# Reading a Binder Against an Alpha/Beta Hydrolase

## The starting design and how it sits

Our target is an alpha/beta fold hydrolase from Eubacteriales, possibly one domain of a longer protein. Our binder is a small designed protein of 93 residues. The structures and the binding outcomes here are all computed by a model; nothing has been measured.

Target sequence: MNYVEYGKENSNVIILLHGGGLSWWNYKEAAERLQTDYHVVLPILDGHAGCDKQFTTIENNALDIIEFVNSKLGGSVLMMGGLSLGGQILLEILSQRKDICKYAIVELRRIKTI

Starting binder sequence: MSYELTRFDDDDVTTFSFSKEYLVLVRQGEDPNVYTITIIDKDGKVLTVTLLIDVDDDDPLSVFPFVDDGRLIVFLIDDDGNFSRLTFEIKEN

Predicted structure:
Amino acid sequence: MNYVEYGKENSNVIILLHGGGLSWWNYKEAAERLQTDYHVVLPILDGHAGCDKQFTTIENNALDIIEFVNSKLGGSVLMMGGLSLGGQILLEILSQRKDICKYAIVELRRIKTI
Amino acid sequence: MSYELTRFDDDDVTTFSFSKEYLVLVRQGEDPNVYTITIIDKDGKVLTVTLLIDVDDDDPLSVFPFVDDGRLIVFLIDDDGNFSRLTFEIKEN
């Protein structure tokens, strides 16, 4: 799994999953501010910029993230968030591993103005 | 609390969050500067907080709410990298 990380020295982990058609930089500004207090991990979803692996399914992407959390992050994290497609993958992660995080945040859309 | 999420048909909902004890909804209605945060506990008790936030047309805002240790915490993050953390005490009456 390809990813970018900020604040690796912090013990409390936040994972943020980008929206479709975007990449890890979707949450770059958030990660730069949160890194003072949190270890922020920004996975790069399959078939997006920074990952040449072809996107298969929401379920397969969820499994890859679960395996990453198990092998690198001790099996659970403080918070997981996601925008749109990233939110759908987050919901699939929770359907497979309900105790993987304490807080889940799903952005359906960013605030828009007319 | 389970991770069973009800589908939301409310077009004003922009974000939802949940933990073992709380479901939290963020809504933005007709006034783009007004946000309603609804906190629902496991017993179905509902609390609402209304925020007035100056939103720039070219700078969409993400609102990340969650409840920790009896407090509503809200991360406000825009695409220009502005970040705010708001904290509200939840009062039990």

How does the binder sit? Its first strand runs beside a target strand, with T14, F16 and F18 sharing backbone hydrogen bonds with the target's L108, V106 and A104. F18 also reaches the target's helix residues L91 and L94. The binder's fifth strand brings F64 and F66 onto a largely nonpolar patch that includes the target's L16, I105 and M79. Around the rim, D57 meets the target's T113, D68 pairs with K102, and D79 pairs with R110. Farther along, F75 and F83 rest on the target's L34.

We change a few residues at a time and compare each version with the baseline, meaning the best design so far. Only a predicted improvement replaces it.

## The first strand and the rim loops

Imagine a version of this binder that differs from the baseline only by L5S, T15V and D57N. How would its affinity compare? It is predicted to be roughly unchanged, so the baseline stays. S5 loses the packing L5 had on the target's L91, and N57 keeps only the backbone hydrogen bond to T113. V15 still rests on E107. Perhaps these contacts, at the edges of the interface, carry little weight.

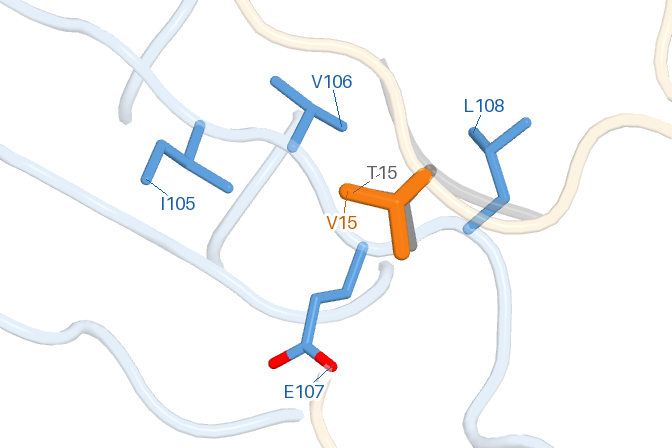
Close-up of T15V, with the old side chain gray, the new one orange, and the target's I105, V106, E107 and L108 blue. Only one of the repeated predictions is pictured each time, with dashes for its possible hydrogen bonds; the text goes by what most predictions agree on, which may be fewer bonds.

Is the binder improved by V13D, V55P and D57S? It appears not; predicted binding falls sharply, and the baseline stays. V13 lightly touches the target's L108, V55 lightly touches T113, and D57 hydrogen-bonds to T113. With the three substitutions together, the model no longer settles on a reliable arrangement, so no new contacts can be read. One plausible factor is the charge D13 would place near nonpolar L108.

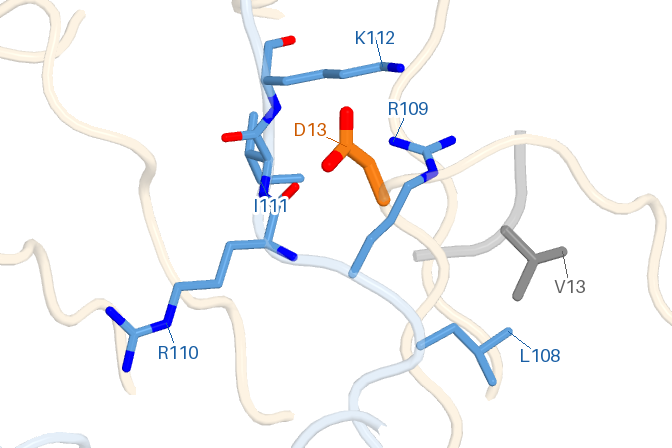
Close-up of V13D, laid onto the earlier design's pose, with the target's L108, R109, R110, I111 and K112.

## The aromatic side chains at the center

Does the set Y3E, Q28L, F66L and D79E leave binding unchanged? No, it is predicted to go down, and the baseline stays. L66 still packs on the target's Y103 but loses M79, while E79 gives up the salt bridge with R110. L28 keeps its contact with I111, and position 3 touches nothing before or after. The smaller side chain at 66 may cover too little nonpolar surface, though the trial cannot isolate it.

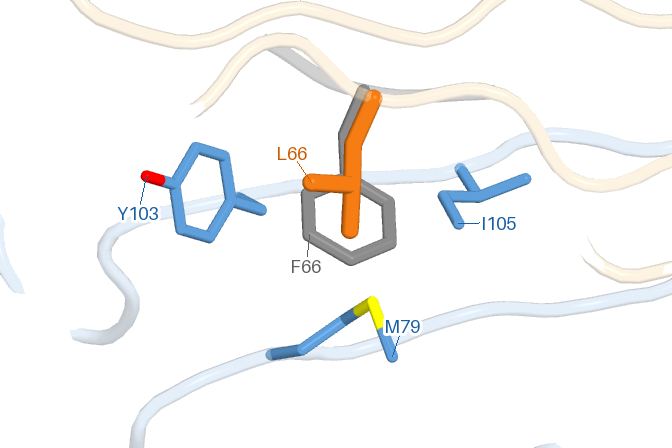
Close-up of F66L, with the target's M79, Y103 and I105.

Do Y3W, T15A and F18A strengthen binding to the target? No, the prediction is weaker binding, and the baseline stays. A18 keeps the backbone hydrogen bonds with the target's A104 but loses the packing on L91, L94 and A104. A15 still meets E107, and W3 makes no steady contact. Losing the large ring at 18 is a likely contributor.

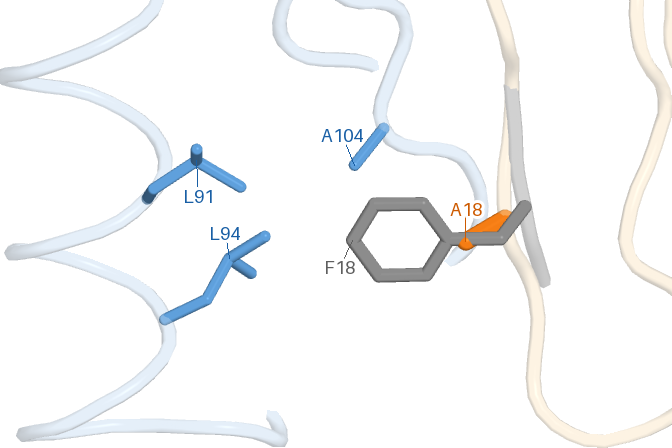
Close-up of F18A, with the target's L91, L94 and A104.

Now take S19A, K20N and Q28N. How would this version's affinity compare with the baseline's? Much lower, by prediction, so the baseline stays. A19 still packs on the target's Y103, and N20 only grazes K102. N28 gives up I111 for a faint touch on R109. The shorter side chain at 28 may matter, but these modest shifts do not fully explain so large a drop.

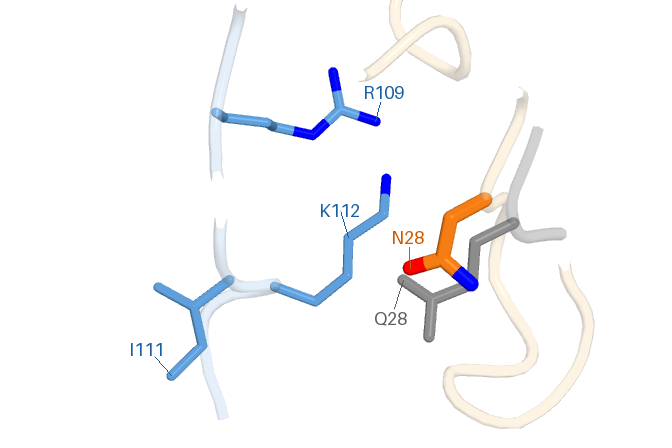
Close-up of Q28N, with the target's R109, I111 and K112.

## The fifth and sixth strands

Is the binder improved by D9F, V63I and F75W? It appears so: binding is predicted to be better, and this version becomes the baseline. F75 packs on the target's L34 and Y38; W75 keeps both and adds I14 and M79. I63 now packs on I111, where V63 had no steady contact. F9 touches nothing steadily. V13 gains a backbone hydrogen bond to R109, while F64 loses Y27. The larger nonpolar surfaces at 63 and 75 plausibly help, but their shares cannot be separated.

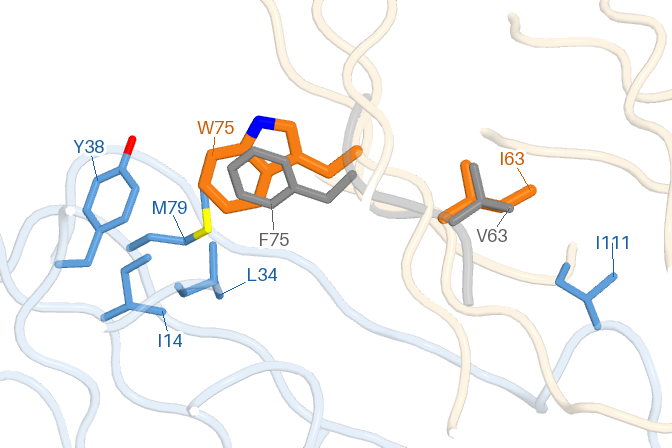
Close-up of F75W and V63I, with the target's I14, L34, Y38, M79 and I111.

Does changing F16M, I63Y, F64Y and P65F together leave binding unchanged? No, it is predicted to go down steeply, and the baseline stays. F16 had packed on the target's L91, V106 and L108, I63 on I111, and F64 on L16, M79, I105 and E107. No dependable arrangement emerges for the new version. Three neighboring residues on strand five all become bulkier, which may be hard to accommodate, but no single one can be blamed.

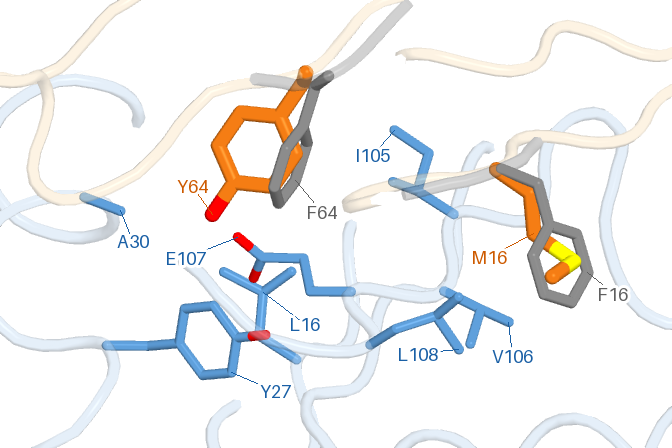
Close-up of F16M and F64Y, with the target's L16, Y27, A30, I105, V106, E107 and L108.

Do D59A, I63V, F64D and F83A strengthen binding? No, predicted binding is far weaker, and the baseline stays. Again the new arrangement is unreliable. Before the change, F64 sat among the target's L16, M79, I105 and E107, F83 rested on R33 and L34, and D59 touched nothing steadily. D64 would put a negative charge among nonpolar residues and near the negative E107, a likely problem in this mixed set.

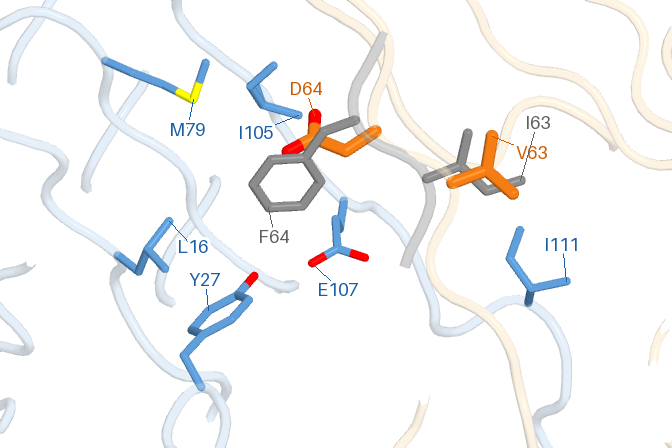
Close-up of F64D and I63V, laid onto the earlier design's pose, with the target's L16, Y27, M79, I105, E107 and I111.

## Strand one again, with the polar rim

Picture the baseline carrying F16Y, S62T, I77K and D80S. How would its affinity compare? Far lower, by prediction, so the baseline stays. Y16 keeps its backbone hydrogen bonds with the target's V106 but loses L91. T62 loses S62's hydrogen bond to E107. K77 trades packing on A30 for a salt bridge with E29, and S80 loses a faint touch there. D11 and V13 lose backbone hydrogen bonds to R109, and P60 leaves R110. The new salt bridge seemingly does not repay these losses.

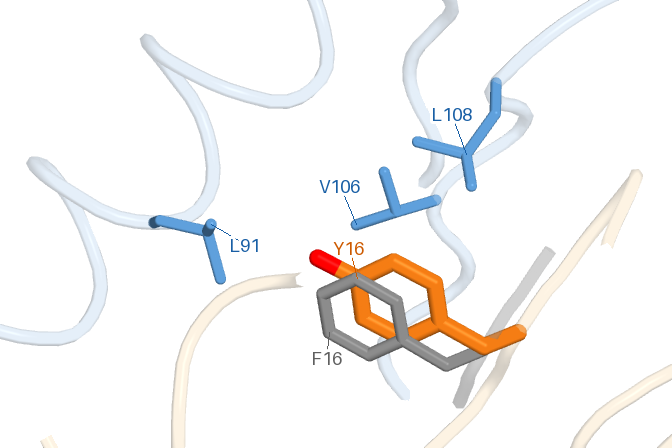
Close-up of F16Y, with the target's L91, V106 and L108.

Is the binder improved by F16Y, L61F, F64M and D79Y? It appears not; predicted binding is about the same, and the baseline stays. Y16 again loses the target's L91. F61 still packs on I111 but loses its backbone hydrogen bonds there. M64 touches Y27 and I105 rather than L16, M79, I105 and E107. Y79 packs on R110 in place of D79's salt bridge. The replacements are all sizeable side chains, which may help the surface stay covered.

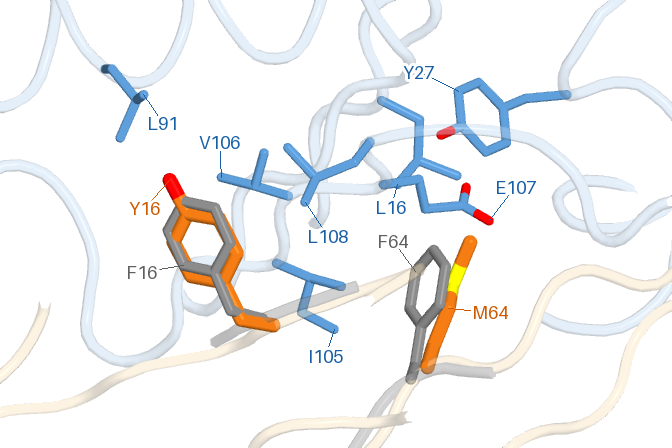
Close-up of F16Y and F64M, with the target's L16, Y27, L91, I105, V106, E107 and L108.

Does M1L, D11E, Y35F and D58N leave binding unchanged? No, it is predicted to go up, and this version becomes the baseline. F35 still packs on the target's I111, now without a hydroxyl, which may suit that nonpolar neighbor. E11 keeps the backbone hydrogen bond to R109, L1 touches nothing, and N58 loses a faint contact with K112. The unchanged D57 gains a hydrogen bond to T113 and packs on it. Which substitution matters most remains open.

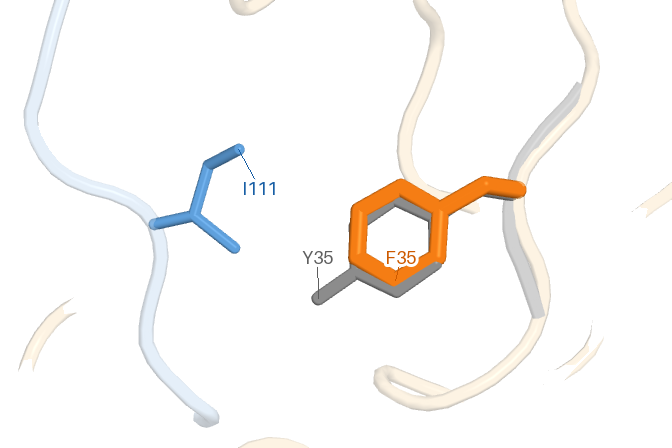
Close-up of Y35F, with the target's I111.

## Charge and polarity on the strands

Do T15K, F18Y and F64M strengthen binding? No, predicted binding is far weaker, and the baseline stays. K15 gains a salt bridge with the target's E107 and packing on I111. Y18 keeps its backbone hydrogen bonds with A104 but loses packing on L91, L94 and A104. M64 again loses L16, M79 and E107, and D57 loses its side-chain contacts with T113. A polar hydroxyl at 18 may suit that nonpolar surface poorly.

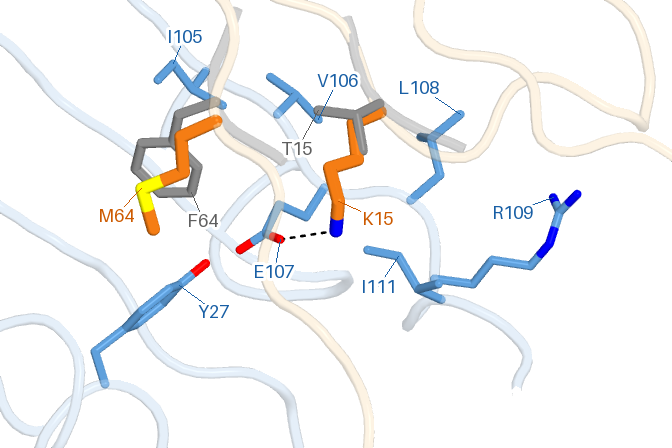
Close-up of F64M and T15K, with the target's Y27, I105, V106, E107, L108, R109 and I111.

What of E11T, T15Y and I63K: how would that version's affinity compare? Much lower, by prediction, so the baseline stays. E11 had a backbone hydrogen bond to the target's R109, T15 packed on E107, and I63 on I111. No trustworthy arrangement replaces them. A charged lysine facing nonpolar I111 is one plausible cause among three changes.

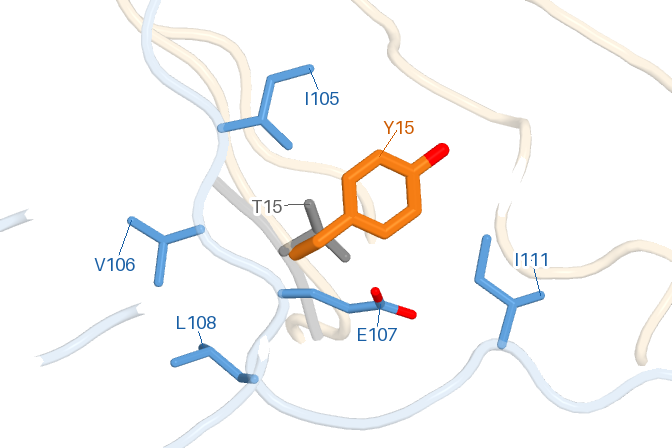
Close-up of T15Y, with the target's I105, V106, E107, L108 and I111.

Is the binder improved by K20I, P65S, V67I and F83Y? It appears not; binding is predicted to worsen, and the baseline stays. Y83 still packs on the target's R33 and L34, S65 still grazes I105, and I20 touches nothing. I67 even gains a backbone hydrogen bond to Y103, and T14 gains packing on R109. F64 loses M79, but the contacts offer no clear explanation for the decline.

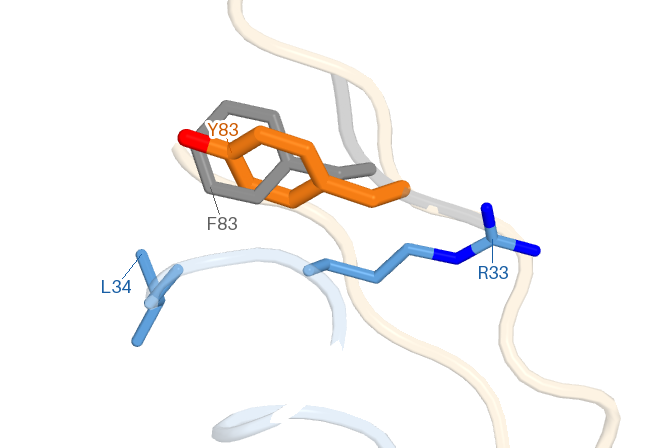
Close-up of F83Y, with the target's R33 and L34.

## Back to strand one and the loops

Does T14L, F16V and D68K leave binding unchanged? Yes, roughly, by prediction, and the baseline stays. L14 keeps the target's L108 and I111 and adds packing on R109. V16 keeps the backbone hydrogen bonds with V106 but loses the packing on L91, V106 and L108. K68 loses D68's hydrogen bond to Y103. T15, S17 and F18 also give up some packing, while Q28 gains I111. The larger nonpolar L14 may offset part of what the smaller V16 loses.

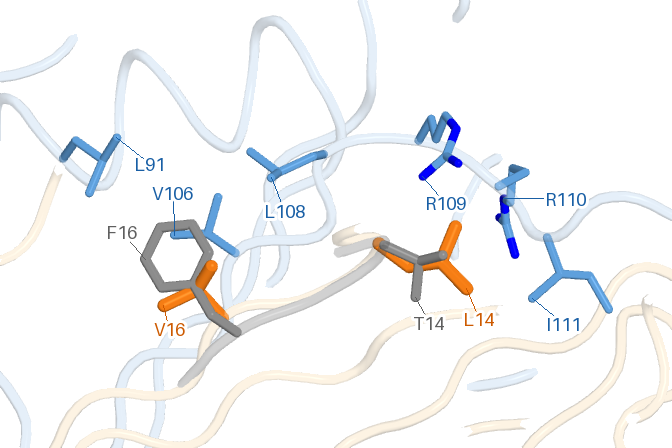
Close-up of T14L and F16V, with the target's L91, V106, L108, R109, R110 and I111.

Do V13Y, D57S and P60N strengthen binding? No, it is predicted to stay about the same, and the baseline stays. Y13 loses the backbone hydrogen bond to the target's R109, and S57 loses every steady contact with T113. N60 keeps R110, adds K112, and gains backbone hydrogen bonds with I111. F9 now reaches L108, and Q28 swaps a hydrogen bond to K112's backbone for one to R109. New polar contacts may balance those lost.

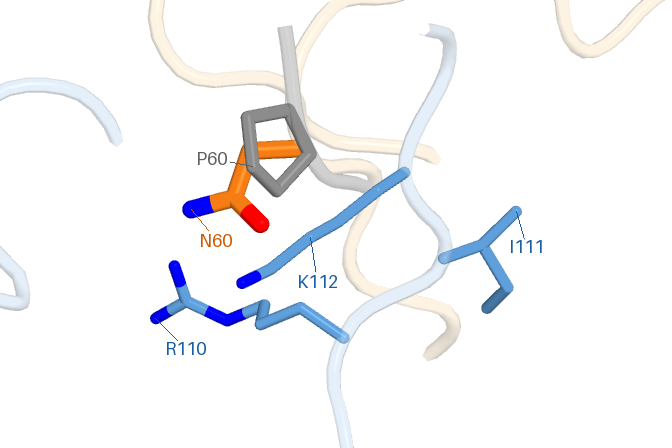
Close-up of P60N, with the target's R110, I111 and K112.

## The finished design

The best design overall is therefore the baseline set by M1L, D11E, Y35F and D58N, which also carries D9F, V63I and F75W. It is predicted to bind better than the starting design.

Final binder sequence: LSYELTRFFDEDVTTFSFSKEYLVLVRQGEDPNVFTITIIDKDGKVLTVTLLIDVDDNDPLSIFPFVDDGRLIVWLIDDDGNFSRLTFEIKEN

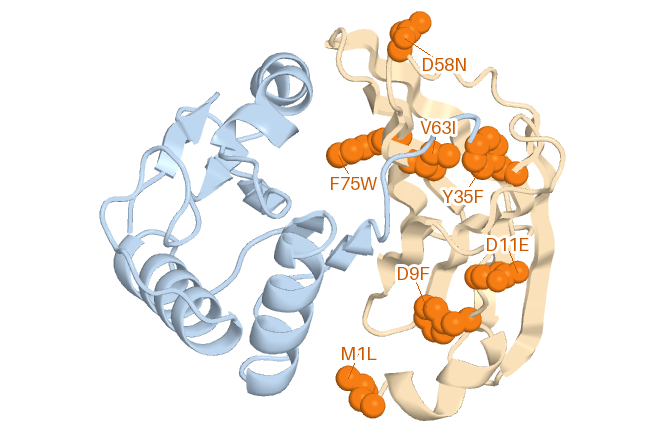
The whole final complex, with the target pale blue, the binder pale orange, and side chains that differ from the start as orange spheres.

## What this target wants from a binder

The predictions favor a nonpolar core held by strands one and five. At 18, keep phenylalanine against the target's L91, L94 and A104: both alanine and tyrosine appear in weaker sets. At 64, favor a large nonpolar side chain; methionine appears in one neutral set and one poor one, while aspartate and tyrosine appear only in poor ones. Phenylalanine at 66 also looks worth keeping.

Tryptophan at 75, isoleucine at 63 and phenylalanine at 35 all arrive in improved sets, so they are sensible choices, though none is proven alone. Position 16 looks more forgiving, since tyrosine and valine each appear in a neutral set.

At the rim, polar contacts with T113 and R110 seem useful but replaceable: 57 and 79 both change in neutral sets. What should we avoid? Above all, charge facing nonpolar residues, as with aspartate at 64 or lysine at 63. Nor should a new salt bridge be trusted to rescue a design: those gained at 15 and 77 both come in sets with large predicted losses. Because the substitutions were made together, these are leanings to test one at a time.